Designing an antibody Fv against holo-[acyl-carrier-protein] synthase

The target is holo-[acyl-carrier-protein] synthase from Candidatus Pelagibacterales.

Target sequence: MRIVGIGVDIIENKRIKNSLKNLKFRKRIYSTKELAQSSLSKNKVGFFSKRFAAKEAFAKALGTGFSGNLNFKDIEIVNDKKGKPYYLKSKKISKIIHKNFNIKKYNCFLSISDEKDYSTAFTIIQSI

Starting Fv, with heavy (HC) and light (LC) chains each numbered sequentially: VH: QVQLQQPGTDLVKPGASVKLSCKASGYLVRFFDLHWVKQRPGQGLEWIGNIDLYNGKTNQNEKFKNKATLTVDKSSSTAYMHLSSLTSEDSAVYYCAIDNELSLYWGQGTTLTVSS VL: DIVMTQSQKFMSTSVGDRVSVTCKASQNVGNNVAWYQQKPGQSPKALIYSASSRASGVPDRFTGSGSGTDFTLTISDVQSEDLTEYFCEQNYKTPLTFGGGTKLEIK

Computed backbone of the complex, before any changes:
Amino acid sequence: MRIVGIGVDIIENKRIKNSLKNLKFRKRIYSTKELAQSSLSKNKVGFFSKRFAAKEAFAKALGTGFSGNLNFKDIEIVNDKKGKPYYLKSKKISKIIHKNFNIKKYNCFLSISDEKDYSTAFTIIQSI
Amino acid sequence: QVQLQQPGTDLVKPGASVKLSCKASGYLVRFFDLHWVKQRPGQGLEWIGNIDLYNGKTNQNEKFKNKATLTVDKSSSTAYMHLSSLTSEDSAVYYCAIDNELSLYWGQGTTLTVSS
Amino acid sequence: DIVMTQSQKFMSTSVGDRVSVTCKASQNVGNNVAWYQQKPGQSPKALIYSASSRASGVPDRFTGSGSGTDFTLTISDVQSEDLTEYFCEQNYKTPLTFGGGTKLEIK
């Protein structure tokens, strides 16, 4: 088992707040599932900011950013029953990881932290 | 924040073509539409069209369908407007603008003069 | 196309006054209206979006109101720098269309 990628991102919540006014922005960045989940959140700006940071951190861990056919909404963050965020596994993401790192089995790890003004996310991609 | 860079002036002859540029920069700017607007003295503001900086998809005013072609270099977030078959009616200030907060944020404009 | 009409091309006012600039849409546009200020030789600057929401950095003396077809930009306590031109815009559907402009002048 070895670490094949790491990524970190920090963003200003205010910049996400301002962009959320635009419906096209919301639909481009966030999946239908994530948009639906946001209706349950008491802090929508925080909800979206953390997920934006997580998507950026994931793209940095790939080392490619959002190039080729990878879109922000392809990287979905969900919560377990204890509220812990994690990356939803998908066939598209698995194909991208395989192409980029030549690995078939992998784990993705996510850690999110935030304050009033900022959200940050850290990603590790590990080969199995 | 968002910045839009346009050349200040351009002088061209009737019948020629010109390619006007607008370089967009700023946090998250690539996720929004870039608009082109024409302003002639006494004619007010006319929307020419827009282009999605992320995917290059365009919407154009039918009035300008045969006059203007909108393109983007997505890697640099530089939008272009190609104006063809220029006449004196095309002499105007051309603005680019970003719609990131439900209104337009405008560049400084390019003054195009079509003169023989 | 949706026609945006600013019936008064010129309005006279004094520093310290309250003035209202009006705009009518040819059809219902909901609250999909923005207001812009344009000083001579400069590009337009956004003042109001969604009919009544103030853009970032815009002084409190600028307020927008209306919905549907009738819209108003109100400037309270007019300052000398406010004596310039104002445009409404609908962004309900393409093509985006603008009012003809209203120029505020010193009385």

All structures and binding effects here are computed rather than measured, and the predictions may be mistaken.

Design 1. HC F31W scores far below the starting Fv, which remains the current lead. HC F31, in CDR-H1, nestles among target F25, R28, I29, F52 and F72 and makes a backbone hydrogen bond to R28. With tryptophan, no reliable binding pose emerges. The likely reason is that this largely hydrophobic pocket fits a phenyl ring but has little room for an indole.

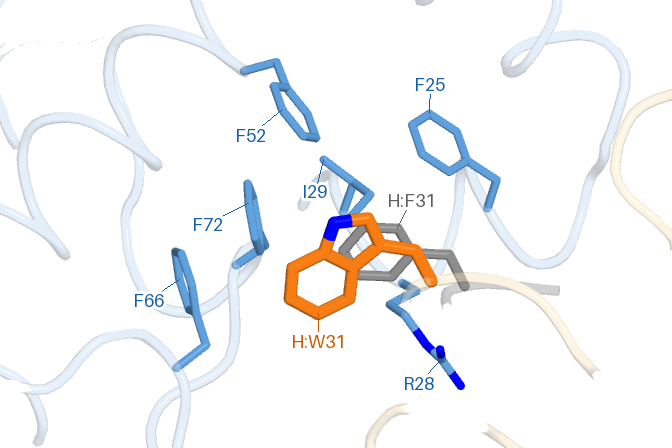
HC F31W beside target F25, R28, I29, F52, F66 and F72, with the old side chain in gray, the new one in orange and target residues in blue. Only one of the repeated predictions is pictured each time, with dashes for its possible hydrogen bonds; a bond that most other predictions lack is treated as absent in the text.

Design 2. With HC Y54S, predicted affinity falls sharply. The CDR-H2 tyrosine lies against target R28 and hydrogen-bonds to N71, whereas the serine variant cannot be placed on the target with confidence. Serine keeps a hydroxyl but loses the reach and flat face of the ring, which suggests that this site needs a large side chain.

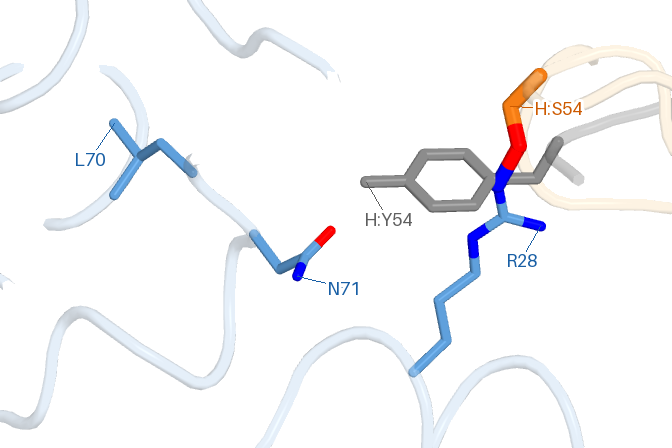
HC Y54S with target R28, L70 and N71.

Design 3. HC L102V raises predicted affinity and becomes the current lead. At this CDR-H3 position, both leucine and the shorter valine rest against target K21. Two hydrogen bonds disappear elsewhere, from HC Y54 to target N71 and from LC Y49 to target K21, so the contacts do not explain the gain.

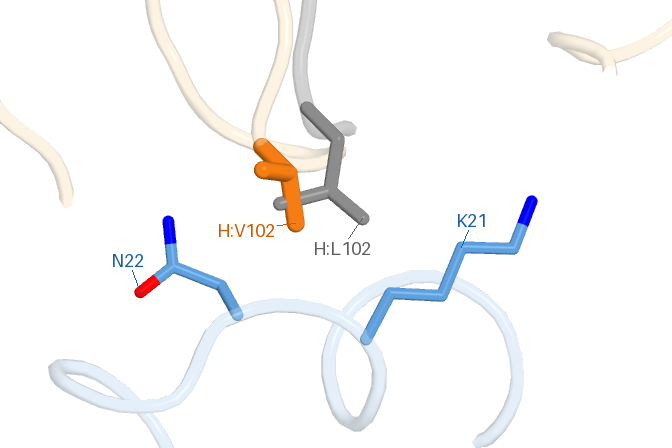
HC L102V with target K21 and N22.

Design 4. HC F31W/F32M/D52W scores far below the current lead and gives no dependable pose. Besides altering the pocket residue, it removes the HC F32 ring from target S19, N22 and F25, and the HC D52 carboxylate from its salt bridges with target K24 and R28. F31W was already damaging alone, so little can be concluded about the other two changes.

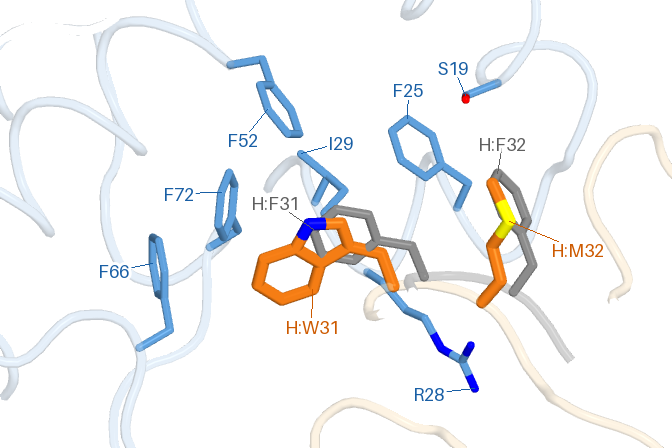
HC F31W/F32M with target S19, F25, R28, I29, F52, F66 and F72.

Design 5. For HC Y27E/F32L, predicted affinity drops steeply. In the current lead, HC Y27 lies on target I11 and R15, while HC F32 covers target S19, N22 and F25. Glutamate could in principle pair with R15, but the model finds no convincing complex. Losing two aromatic faces from CDR-H1 is a plausible cause, though their shares cannot be separated.

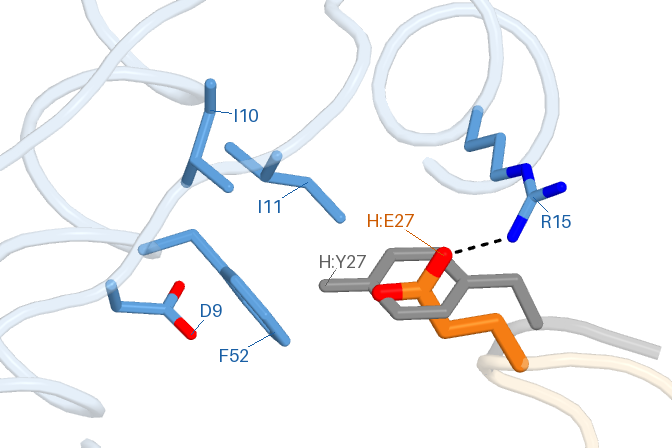
HC Y27E with target D9, I10, I11, R15 and F52.

Design 6. HC Y27R/L28N also ranks far below the current lead, with no trustworthy pose. Arginine brings a positive charge to a position that touched target R15. Asparagine puts a polar amide where HC L28 sat against target R15, F25 and F52. Charge repulsion, lost hydrophobic packing or both could be responsible.

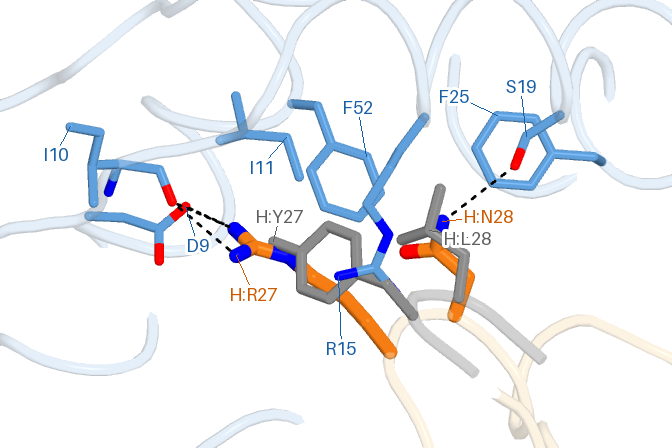
HC Y27R/L28N with target D9, I10, I11, R15, S19, F25 and F52.

Design 7. HC Y27D/V102Q causes a large fall in predicted affinity. It replaces the ring on target I11 and R15 and the valine on target K21 with polar groups, and the binding pose becomes uncertain. Every design with a charge at HC 27 has fared poorly, whatever its sign. That hints at a preference for an uncharged ring, although each carried a second change.

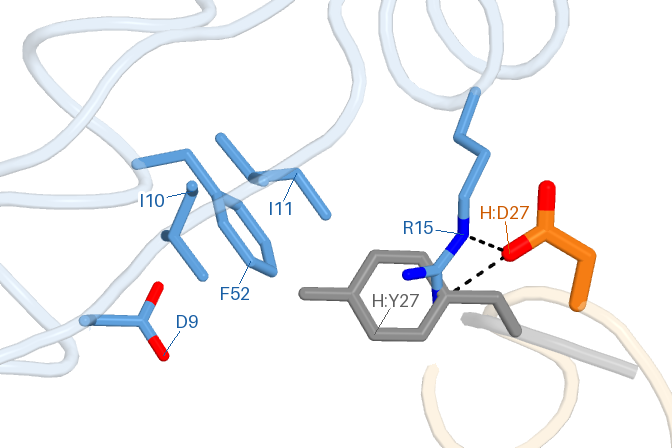
HC Y27D with target D9, I10, I11, R15 and F52.

Design 8. HC Y54W/T58I/D99N scores above the current lead and replaces it. HC W54 keeps the tyrosine's contact with target R28 and extends to F66 and F72. HC 58 has no persistent target contact before or after, and HC N99 preserves the backbone hydrogen bond that aspartate made to target N22. The broader aromatic packing is the most visible explanation and agrees with the serine result, but none of these changes is tested alone.

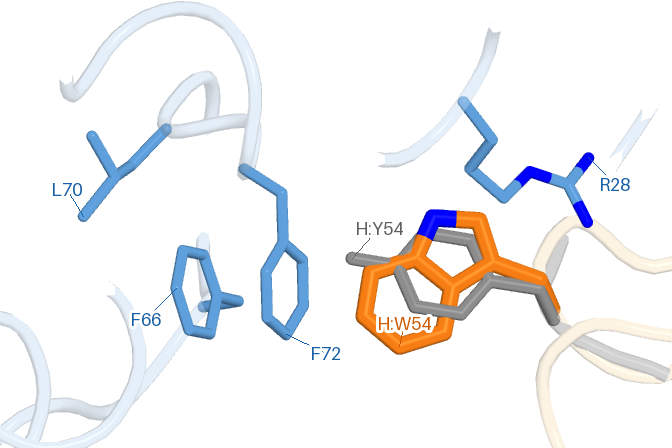
HC Y54W with target R28, F66, L70 and F72.

Design 9. Predicted affinity falls a long way with HC R30L/N55L plus LC Y49T. HC R30 formed a salt bridge with target E56, whereas leucine only grazes target R28. HC 55 loses its faint contact with R28, and the short threonine at LC framework position 49 no longer reaches target K21. HC W54 also comes away from target R28 and F72. The loss probably reflects several of these effects together.

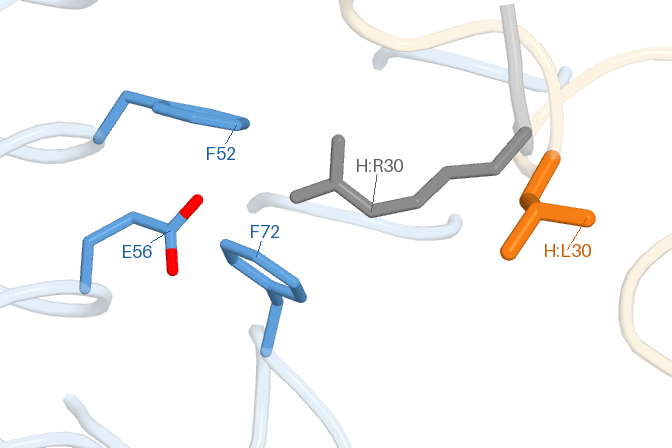
HC R30L with target F52, E56 and F72.

Design 10. HC F31I/E101Q scores well below the current lead and yields no credible pose. Isoleucine is hydrophobic, but its branched shape may fill the HC F31 pocket poorly. Glutamine removes the charge from HC E101, which in the current lead touches target N18 and forms a salt bridge with K21. Either change could account for the result.

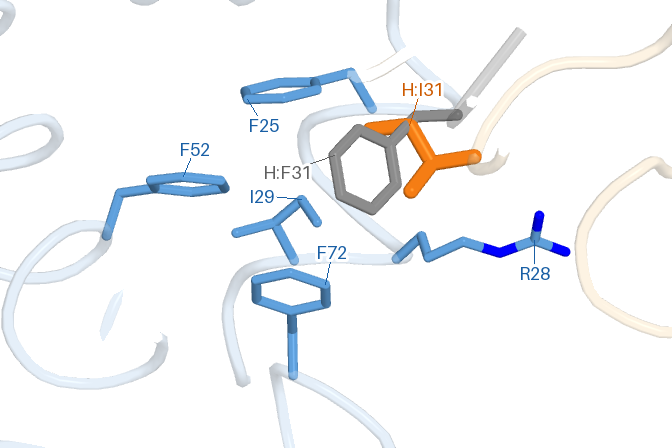
HC F31I with target F25, R28, I29, F52 and F72.

Design 11. HC D33L plus LC Y49W lowers predicted affinity greatly. Leucine still touches target K24 but cannot replace the aspartate's salt bridge. Tryptophan, despite its size, only brushes target K21, against which the tyrosine had packed. The likely cost is poorer pairing with one or both lysines.

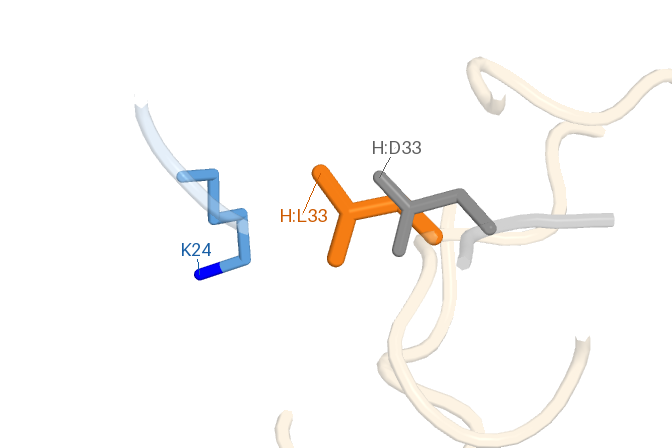
HC D33L with target K24.

Design 12. HC N100M leaves predicted affinity essentially unchanged, and the current lead stands. Asparagine and methionine both merely skim target N18, S19 and N22. In this pose, the CDR-H3 side chain seems too loosely engaged for its chemistry to matter much.

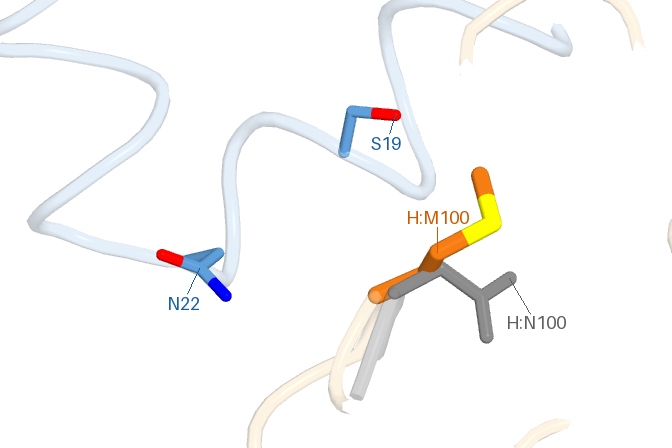
HC N100M with target S19 and N22.

Design 13. With HC Y27F/N100M, predicted affinity rises, giving a new current lead. HC F27 leaves target I11 and R15 for N18, and HC M100 now lies against target K21. HC V2 also meets target N18, and new backbone hydrogen bonds join HC G26 to target N18 and HC L28 to target S19. In exchange, the HC E101 salt bridge and the HC V102 contact with target K21 are lost. Since N100M alone was neutral, removing the tyrosine hydroxyl appears to enable this shift, though it may need the methionine as a partner.

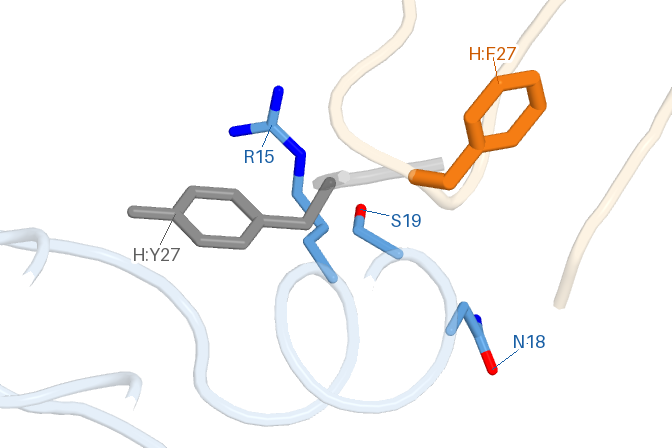
HC Y27F with target R15, N18 and S19, the old binder laid onto the new pose.

Design 14. HC M100N/E101F scores far below the current lead. Asparagine gives up the methionine's packing on target K21 and only lightly meets N18 and N22. HC F101 lies against target N18 and K21, where glutamate had made a backbone-to-backbone hydrogen bond with K21. HC F27 returns to target I11 and R15, and the new contacts of HC V2, G26 and L28 vanish. The shifted arrangement therefore seems to depend on CDR-H3 too, through either or both positions.

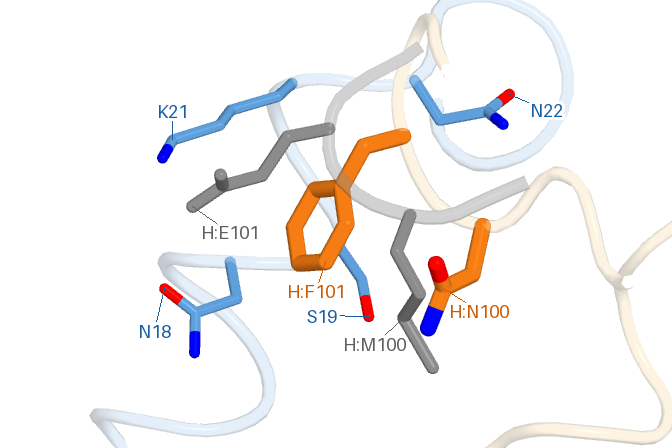
HC M100N/E101F with target N18, S19, K21 and N22, the old binder laid onto the new pose.

Design 15. HC D52N brings a steep fall in predicted affinity. The aspartate formed salt bridges with target K24 and R28, while asparagine holds no lasting contact. HC F31 loses its backbone hydrogen bond to target R28, and HC F32 leaves target F25. A new contact between HC L28 and target I16 does not compensate, nor does separating HC R30 from the like-charged target R15. Because the two side chains are nearly the same size, the negative charge is probably what matters.

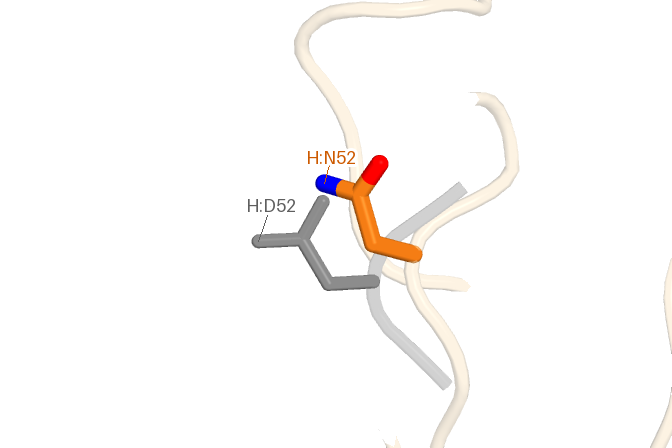
HC D52N, the old binder laid onto the new pose, with no target residue close enough to be drawn.

The best design overall is design 13, which carries HC Y27F/Y54W/T58I/D99N/N100M/L102V and an unchanged LC. It scores far above the starting Fv, and its interface is modelled with confidence.

Final sequence: VH: QVQLQQPGTDLVKPGASVKLSCKASGFLVRFFDLHWVKQRPGQGLEWIGNIDLWNGKINQNEKFKNKATLTVDKSSSTAYMHLSSLTSEDSAVYYCAINMEVSLYWGQGTTLTVSS VL: DIVMTQSQKFMSTSVGDRVSVTCKASQNVGNNVAWYQQKPGQSPKALIYSASSRASGVPDRFTGSGSGTDFTLTISDVQSEDLTEYFCEQNYKTPLTFGGGTKLEIK

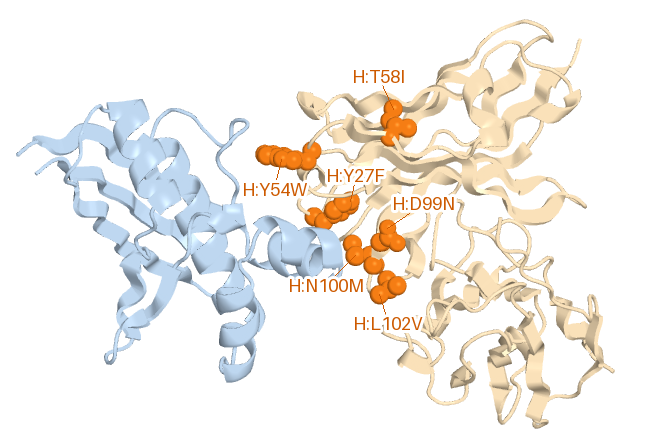
The final complex, with the target in pale blue, the binder in pale orange and side chains that differ from the start as orange spheres.

For this target, the predictions favor an interface carried by the HC, with a hydrophobic center in CDR-H1. Phenylalanine at HC 31 fills the pocket formed by target F25, R28, I29, F52 and F72, flanked by HC L28 and F32. HC 54 suits a large aromatic residue, with tryptophan spanning target R28, F66 and F72. Around this center, the favored charges are complementary: HC D52 for target K24 and R28, HC D33 for K24, and HC R30 for E56. The case for D52 is the firmest, since it was tested alone. Along the helix bearing target N18 to K21, the preferred combination is HC F27 and M100, with E101 and V102 retained.

The predictions argue most clearly against enlarging HC 31, cutting HC 54 down to serine and neutralizing HC 52. With less certainty, because the changes came in groups, they also disfavor a charge at HC 27, a polar residue at HC 28, and replacing HC R30, F32, D33, E101 or LC Y49.